# Designing a minibinder against an archaeal topoisomerase

The target is a topoisomerase from Archaea, possibly a single domain of it.

Target sequence: MFEDWDEWIRSLKKDSKEKLILVEGKKDKKALTMLGIRPEAIITLKGKAMFKIVEEIVDYGKECIILFDLDKKGKELYAEISKLLRRFGIKVDNRYRNFLFKTKLRQIEGILHYLKTIEA

Starting binder sequence: MSELQKRLDELSREMLFYLMRNDPKAAKEFYKSLKSNGFSEKELKRLKSRVIRVMARIVKFEAAGGEVSEEDIKDLLEAIEEEEEEEEEEQ

In silico complex, binder last:
Amino acid sequence: MFEDWDEWIRSLKKDSKEKLILVEGKKDKKALTMLGIRPEAIITLKGKAMFKIVEEIVDYGKECIILFDLDKKGKELYAEISKLLRRFGIKVDNRYRNFLFKTKLRQIEGILHYLKTIEA
Amino acid sequence: MSELQKRLDELSREMLFYLMRNDPKAAKEFYKSLKSNGFSEKELKRLKSRVIRVMARIVKFEAAGGEVSEEDIKDLLEAIEEEEEEEEEEQ
């Protein structure tokens, strides 16, 4: 379990070299990229059929980190895609998502603003 | 309608058998064996895409509390075939 945001960010940067990161949309990807996460590791869901996303992830064969919004719809998307990925033998690393539930952040797109508010 | 479609259906059913039993290792080994037996990369990609499409629908159906029968699998494979034909016409 991550102890703080510095560890979360540092670990995510490191894992992005060997794992894929799935987010809902372009704003989420932009926010992570501004934190220093490799954009090549980030796959967006919005505007694509779920089976196409799964096909892309299965073709890579890498473990996947999923950072959807923590609202009702995001939880439903997470449950569906994580179950499907596991059926194809893709490991889903839920440590990053689980940490978010301990915080007040609910959407990755807002992470930069959120981090500024807690640093003060 | 063709012999290619019958062949794809048979291979798809076998992969789905393994995946529905939560045995992705068996599905992977079956798929790997097709590579060793001279199936082209194009044929293998098409097979994988079909299986993923069907599994996505199965997972969604099961999340809604349903059970998937052999007849459901037949209907899903037919629906996927129609979708593939429509996509080819648009491309």

All structures here are models, and every binding outcome is a prediction computed from the modelled interface, not a measurement.

1. Q: The binder receives L19->K/M20->E/P24->S/M55->I. In the starting design, the first parent, L19, P24 and M55 rest against target F88. P24 also meets target G89, while M55 contacts target R87 and M20 grazes it. Is the mutant predicted to bind worse than the parent, or at least as well? A: Far worse, and the parent stays. The mutant has no reliable placement on the target. Disturbing the nonpolar cover around target F88 is a plausible cause, though no single substitution can be blamed.

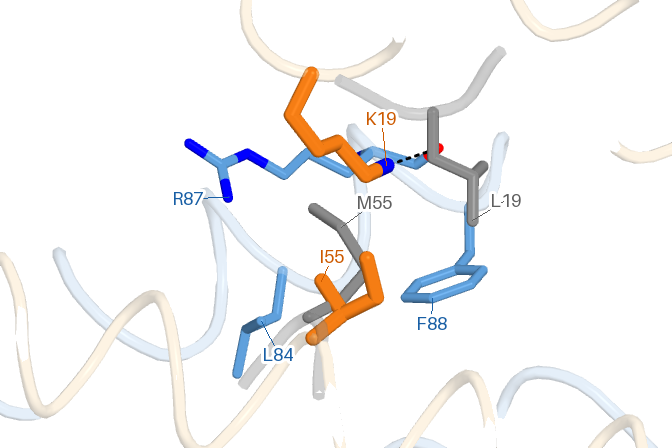
M55->I and L19->K beside target L84, R87 and F88, with old side chains gray, new ones orange and target residues blue. Only one of the repeated predictions is pictured each time, with dashes for its possible hydrogen bonds; the text counts only contacts that most of the models share.

2. Q: Binder S49, on helix 3, only brushes target E55. What is the predicted binding outcome of S49->T? A: An improvement, making this the new parent. T49 hydrogen-bonds to target E55 and packs against it and target F51, while binder K45 gains a salt bridge to the same glutamate. Threonine keeps the hydroxyl and adds a methyl group, which probably suits a spot where an acid adjoins an aromatic ring.

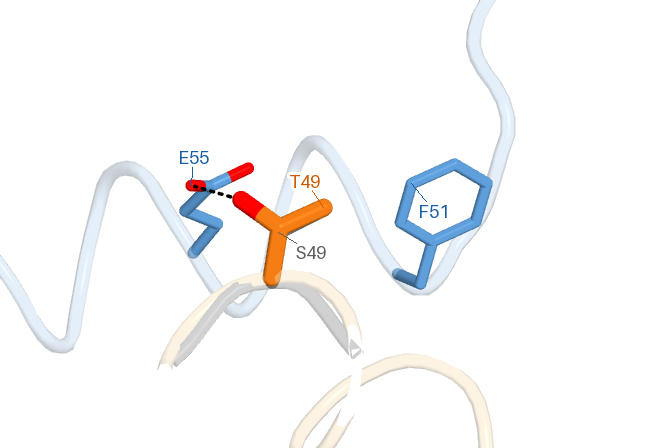
S49->T with target F51 and E55.

3. Q: On binder helix 3, K48 forms a salt bridge with target D59, R53 lies against target F51, K60 skims target E80, and E62 pairs with target K83 and R87. Is K48->L/R53->K/K60->L/E62->M predicted to be better, worse or a tie? A: Worse by a wide margin, and it is dropped. No dependable complex emerges. Three charged side chains become nonpolar opposite charged target residues, so lost salt bridges are a likely explanation.

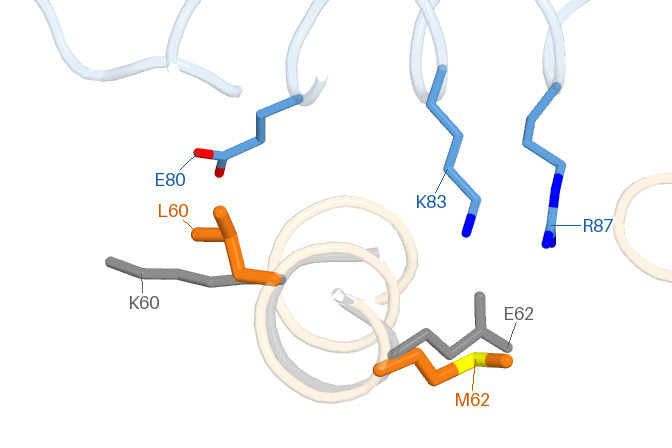
E62->M and K60->L laid onto the parent's pose, with target E80, K83 and R87.

4. Q: Binder E62 bridges to both target K83 and R87. Is E62->H predicted to be affinity-enhancing, affinity-reducing or neutral? A: Affinity-reducing, so E62 stays. H62 makes no steady target contact. Binder N22 also loses its hydrogen bond to target R87, although the backbone of binder M20 gains one. A mostly uncharged histidine seems a poor replacement for a carboxylate between two positive side chains.

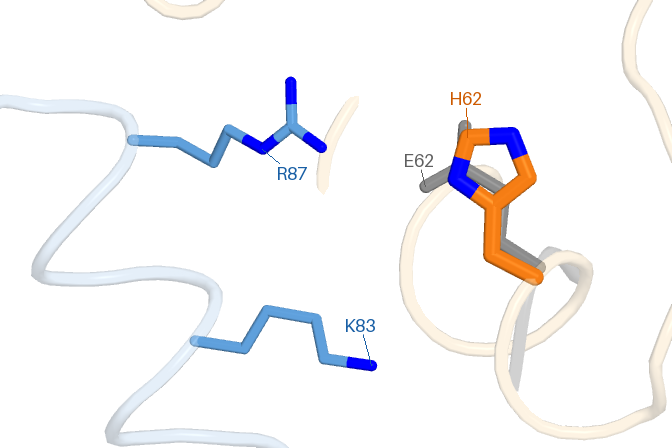
E62->H with target K83 and R87.

5. Q: Binder L19, on helix 1, leans on target F88, and binder E62 pairs with target K83 and R87. Should L19->F/E62->D bind worse than the parent in the model, or at least as well? A: Far worse, and neither substitution is kept. The model cannot settle on a bound arrangement. Aspartate retains the charge but may be too short for the salt bridges, or phenylalanine may crowd target F88. This mutant cannot separate the two.

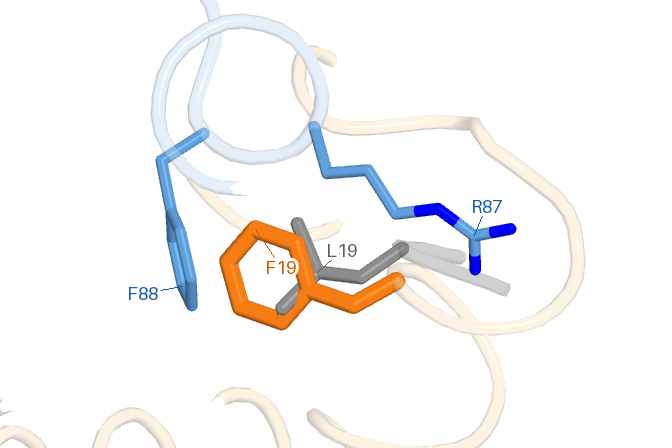
L19->F with target R87 and F88.

6. Q: Binder I52, on helix 3, nestles against target F51, V54, E55 and F88. What does the model predict for binding with I52->R? A: A large reduction, so I52 stays. No convincing docked structure is found. Isoleucine appears to fit a mostly hydrophobic patch, where a long, charged arginine would be costly to bury even with target E55 nearby.

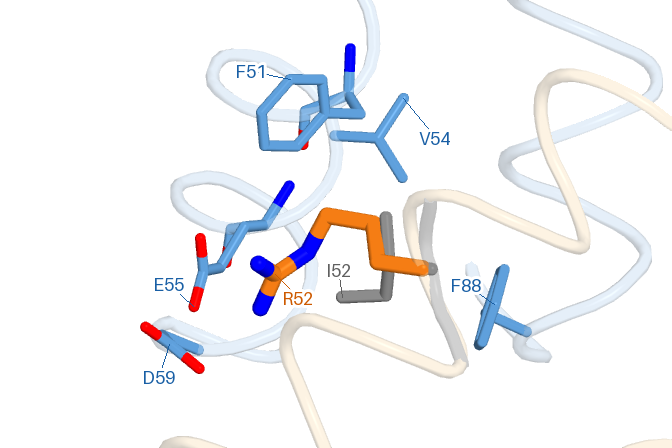
I52->R laid onto the parent's pose, with target F51, V54, E55, D59 and F88.

7. Q: Binder A56, one turn further along, hardly reaches target F51 and L84. Which predicted tag fits A56->Q: better, worse or tie? A: Better, and Q56 is carried forward. It packs against target M50 and L84 and hydrogen-bonds to target E80. The longer side chain probably fills space that alanine leaves empty, with its carbons against nonpolar residues and its amide reaching the acid.

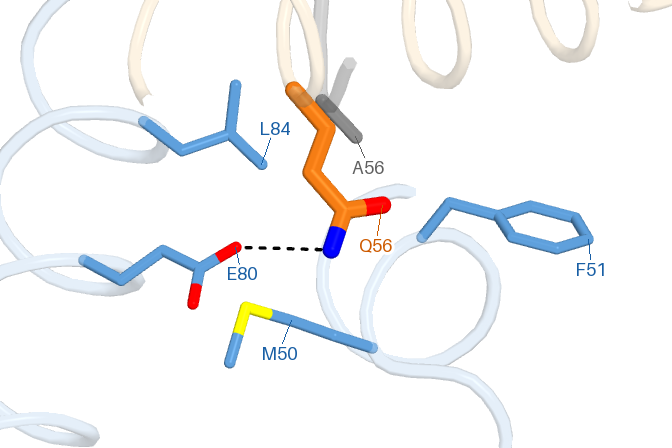
A56->Q with target M50, F51, E80 and L84.

8. Q: Binder Y31, on helix 2, has no steady target contact, and binder K60 now rests against target E80. Does the prediction class Y31->F/K60->R as affinity-enhancing, affinity-reducing or neutral? A: Affinity-enhancing, and both join the parent. R60 keeps the packing and adds a salt bridge to target E80, while F31 makes no lasting contact. Arginine's reach and broad charged tip offer a likely explanation, but neither substitution is tested alone.

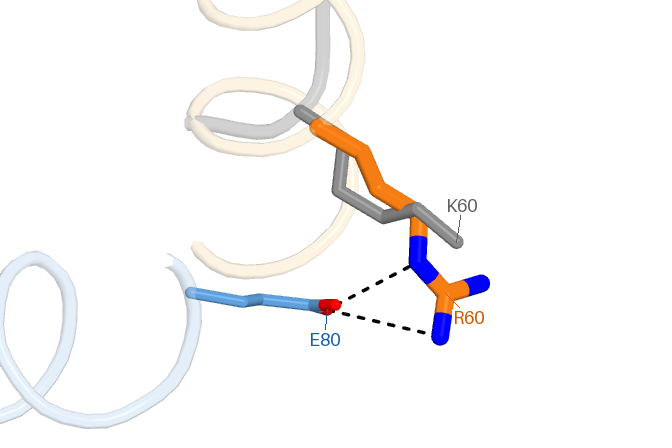
K60->R with target E80.

9. Q: On binder helix 3, K45 forms a salt bridge with target E55, and V51 sits against target F88. Is K45->N/V51->W expected to bind worse than the parent, or at least as well? A: Far worse, so it is discarded. N45 scarcely reaches target E55. W51 still meets target F88, but binder P24, K48 and V59 lose their packing on target F88, E55 and L84, respectively. The bulky tryptophan may wedge the surfaces apart, compounding the lost charge pair.

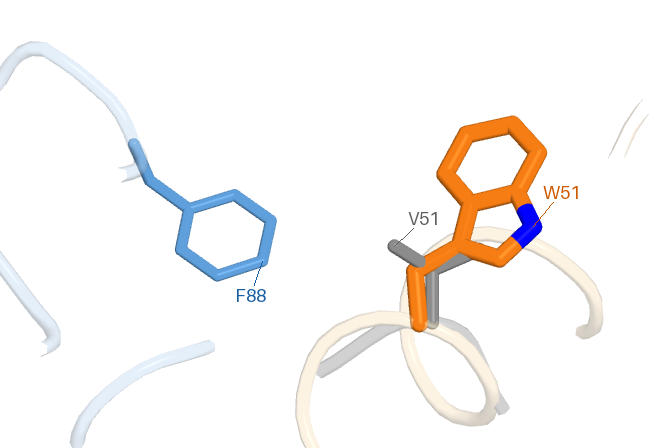
V51->W with target F88.

10. Q: Binder R53 lies along target F51, and binder M55 packs against target R87 and F88. What is the computed binding outcome of R53->D/M55->L? A: A steep reduction, leaving the parent unchanged. The mutant finds no trustworthy position on the target. Aspartate offers an aromatic ring little surface, and branched leucine may fit less well than flexible methionine. Either could be responsible.

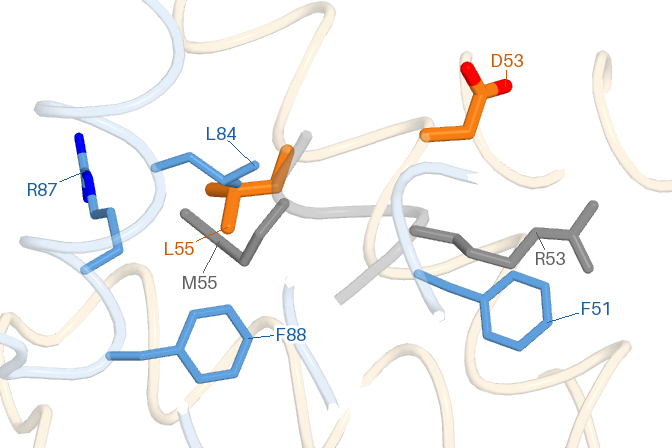
M55->L and R53->D with target F51, L84, R87 and F88.

11. Q: Binder K48 touches target E55 and bridges to target D59. Binder Q56 packs on target M50 and L84 and hydrogen-bonds to target E80. Is K48->I/Q56->E better, worse or a tie in the prediction? A: Much worse, and it is set aside. I48 loses the salt bridge and only grazes target E55. E56 keeps its packing but puts a negative charge beside target E80, and binder E62 loses its bridge to target K83. Both substitutions probably spoil the charge match with the target's acids.

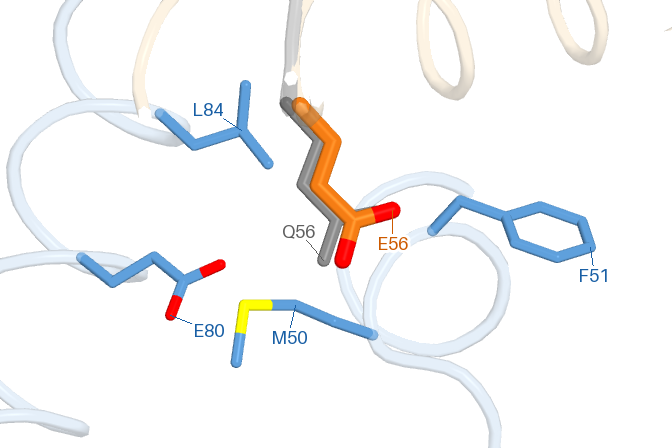
Q56->E with target M50, F51, E80 and L84.

12. Q: Binder I52 contacts target F51, V54, E55 and F88, while binder E62 pairs with target K83 and R87. Is I52->T/E62->G modelled as affinity-enhancing, affinity-reducing or neutral? A: Strongly affinity-reducing, so the parent stands. No credible complex forms. Threonine is smaller and more polar than isoleucine, and glycine removes the carboxylate and tends to loosen a helix. Both positions have proved sensitive alone, so both may contribute.

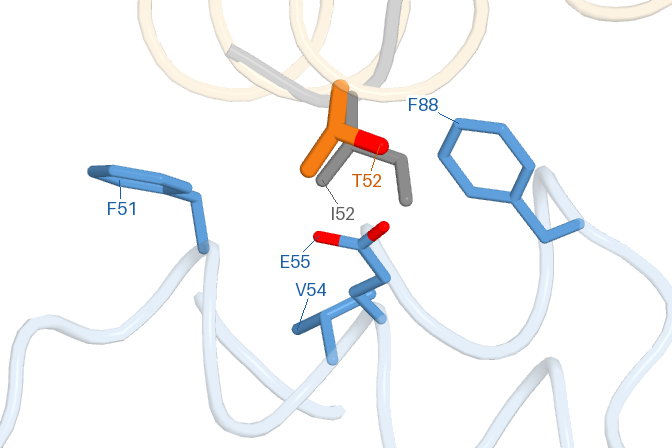
I52->T laid onto the parent's pose, with target F51, V54, E55 and F88.

13. Q: Binder L19 packs on target F88 and now has a backbone hydrogen bond to target R87. Binder K48 touches target E55 and pairs with target D59. Is L19->F/K48->E predicted to bind worse than the parent, or at least as well? A: Far worse, and it is not kept. F19 retains the packing without the hydrogen bond. E48 brings a like charge close to target D59, which gains a salt bridge to binder K45. Repulsion is a likely cause, though L19->F, shared with mutant 5, may also matter.

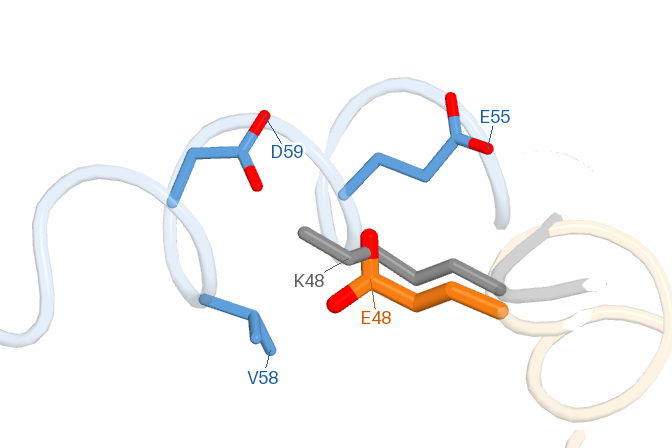
K48->E with target E55, V58 and D59.

14. Q: Neither binder E3, on helix 1, nor A63, on helix 3, touches the target steadily. What binding outcome is predicted for E3->S/A63->L? A: An improvement, and both are carried forward. L63 packs against target A79, E80 and K83, while S3 makes no steady contact. Leucine plausibly extends the interface over the alanine and the carbon stems of the charged residues, although its effect is not isolated here.

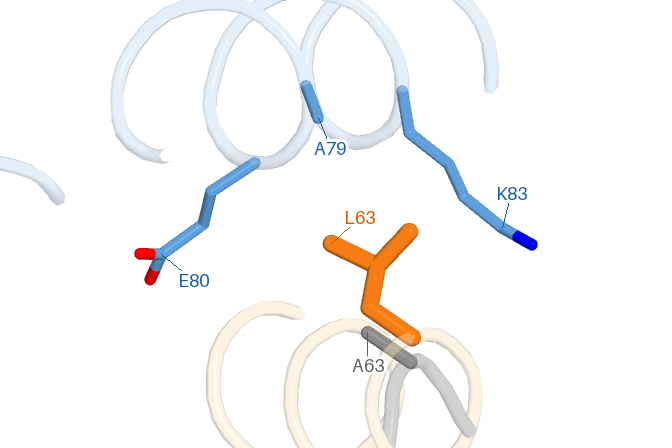
A63->L with target A79, E80 and K83.

15. Q: Binder K48 touches target E55 and pairs with target D59, and binder T49 meets target F51 and hydrogen-bonds to target E55. Binder I52 covers target F51, V54, E55 and F88, and binder V59 contacts target E80, K83 and L84. Which predicted tag fits K48->R/T49->D/I52->L/V59->Y: better, worse or tie? A: Far worse, so all four are dropped. The model gives no reliable binding arrangement. Aspartate could repel target E55, and leucine or tyrosine could upset close packing, but the causes cannot be untangled.

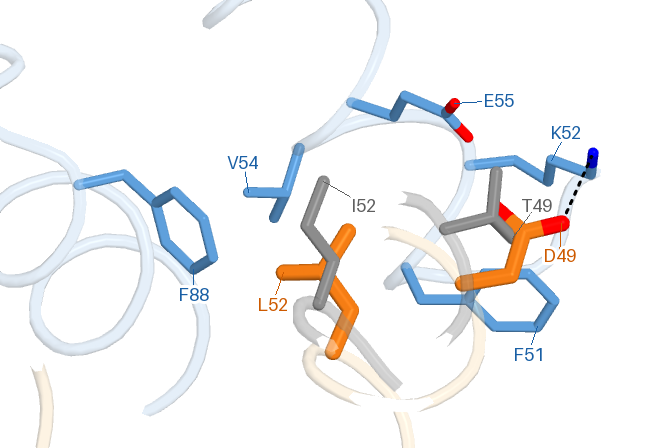
I52->L and T49->D with target F51, K52, V54, E55 and F88.

16. Q: Binder L63 rests on target A79, E80 and K83. Is L63->Q expected to be affinity-enhancing, affinity-reducing or neutral? A: Affinity-reducing, so L63 stays. Q63 packs on target A79 and hydrogen-bonds to its backbone, but loses contact with target E80 and K83. Broad nonpolar coverage seems worth more here than a new hydrogen bond, which supports the reading of mutant 14.

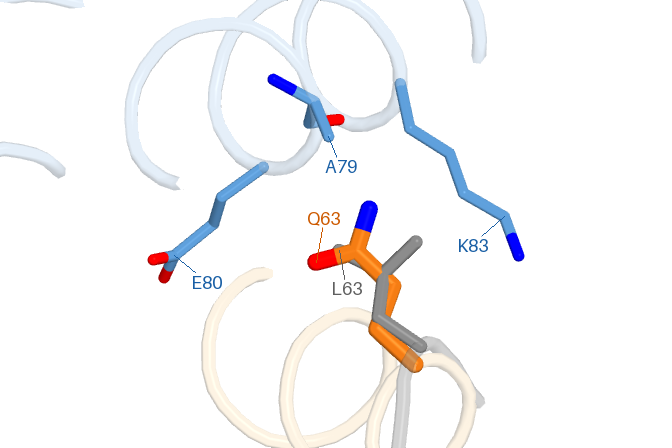
L63->Q with target A79, E80 and K83.

17. Q: Binder Q5, D9 and R21 on helix 1 and N37 on helix 2 all lack steady target contacts. Should Q5->S/D9->N/R21->A/N37->K bind worse than the parent in the model, or at least as well? A: It is predicted to bind better and becomes the parent. None of the new residues touches the target steadily either, so the contacts do not explain the gain.

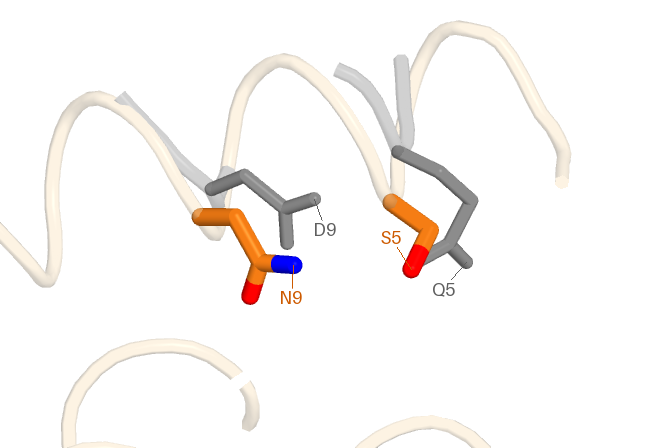
Q5->S and D9->N, with no target residue close enough to be drawn.

18. Q: Binder M1, at the start of the chain, and F17, on helix 1, make no steady target contact. What is the predicted binding outcome of M1->P/F17->A? A: No meaningful shift, so the parent is retained. Neither new residue engages the target. Binder L19 loses its backbone hydrogen bond to target R87, which suggests that this bond is dispensable.

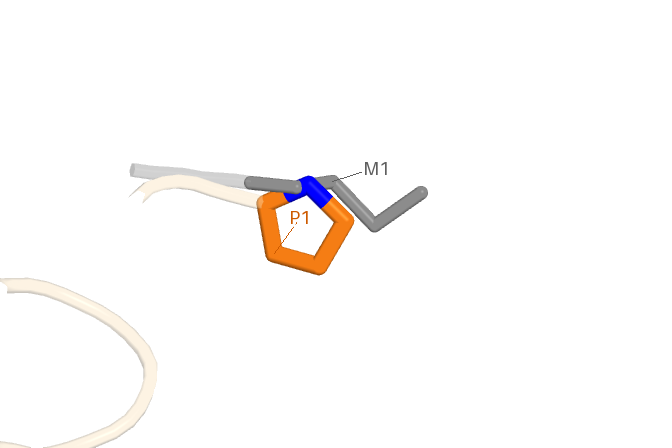
M1->P, with no target residue close enough to be drawn.

19. Q: Binder E14, on helix 1, has no lasting contact with the target. Is E14->R predicted to be better, worse or a tie? A: A tie, and E14 stays. R14 has no lasting contact either, so the charge reversal probably lies too far from the interface to matter.

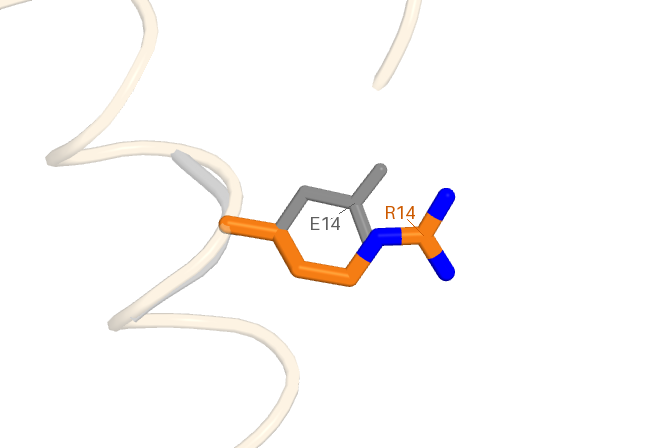
E14->R, with no target residue close enough to be drawn.

The best design overall is mutant 17, carrying E3->S/Q5->S/D9->N/R21->A/Y31->F/N37->K/S49->T/A56->Q/K60->R/A63->L. It is predicted to bind far better than the starting design, with a confidently modelled interface.

Final binder sequence: MSSLSKRLNELSREMLFYLMANDPKAAKEFFKSLKSKGFSEKELKRLKTRVIRVMQRIVRFELAGGEVSEEDIKDLLEAIEEEEEEEEEEQ

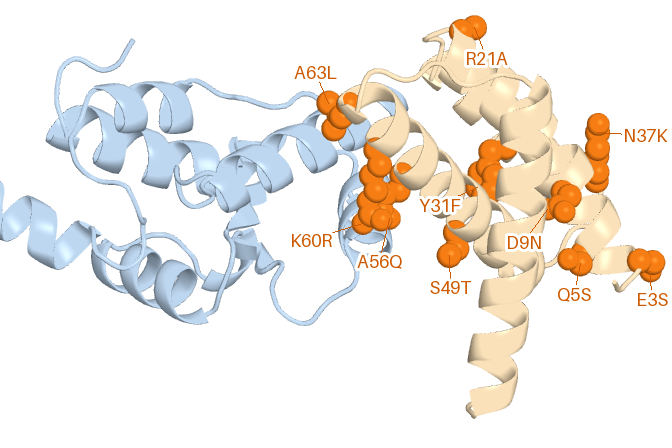
The whole final complex, with the target pale blue, the binder pale orange and the side chains that differ from the start as orange spheres.

For this target, the predictions favor a closely fitted nonpolar center, supplied mostly by binder helix 3. Isoleucine at binder position 52 covers target F51, V54 and F88. Binder L19, P24, V51 and M55 surround target F88, and binder V59 meets target L84, though these five change only in combinations. Leucine at binder position 63 extends the packing to target A79, E80 and K83.

Around that center, the predictions favor matching charges and hydrogen bonds. Target E55 and D59 pair with binder lysines 45 and 48, and binder T49 offers a hydroxyl to target E55 while sharing target F51 with binder R53. Target E80 takes a neutral amide from binder Q56 and a positive charge from binder R60. Target K83 and R87 are best served by glutamate at binder position 62.

The clearest things to avoid, each predicted to weaken binding on its own, are arginine at binder position 52, histidine at 62 and glutamine in place of leucine at 63. The combined mutants also argue, less directly, against acids at binder positions 48, 49, 53 and 56, bulky aromatics at 19, 51 and 59, and removing the charges that pair with the target.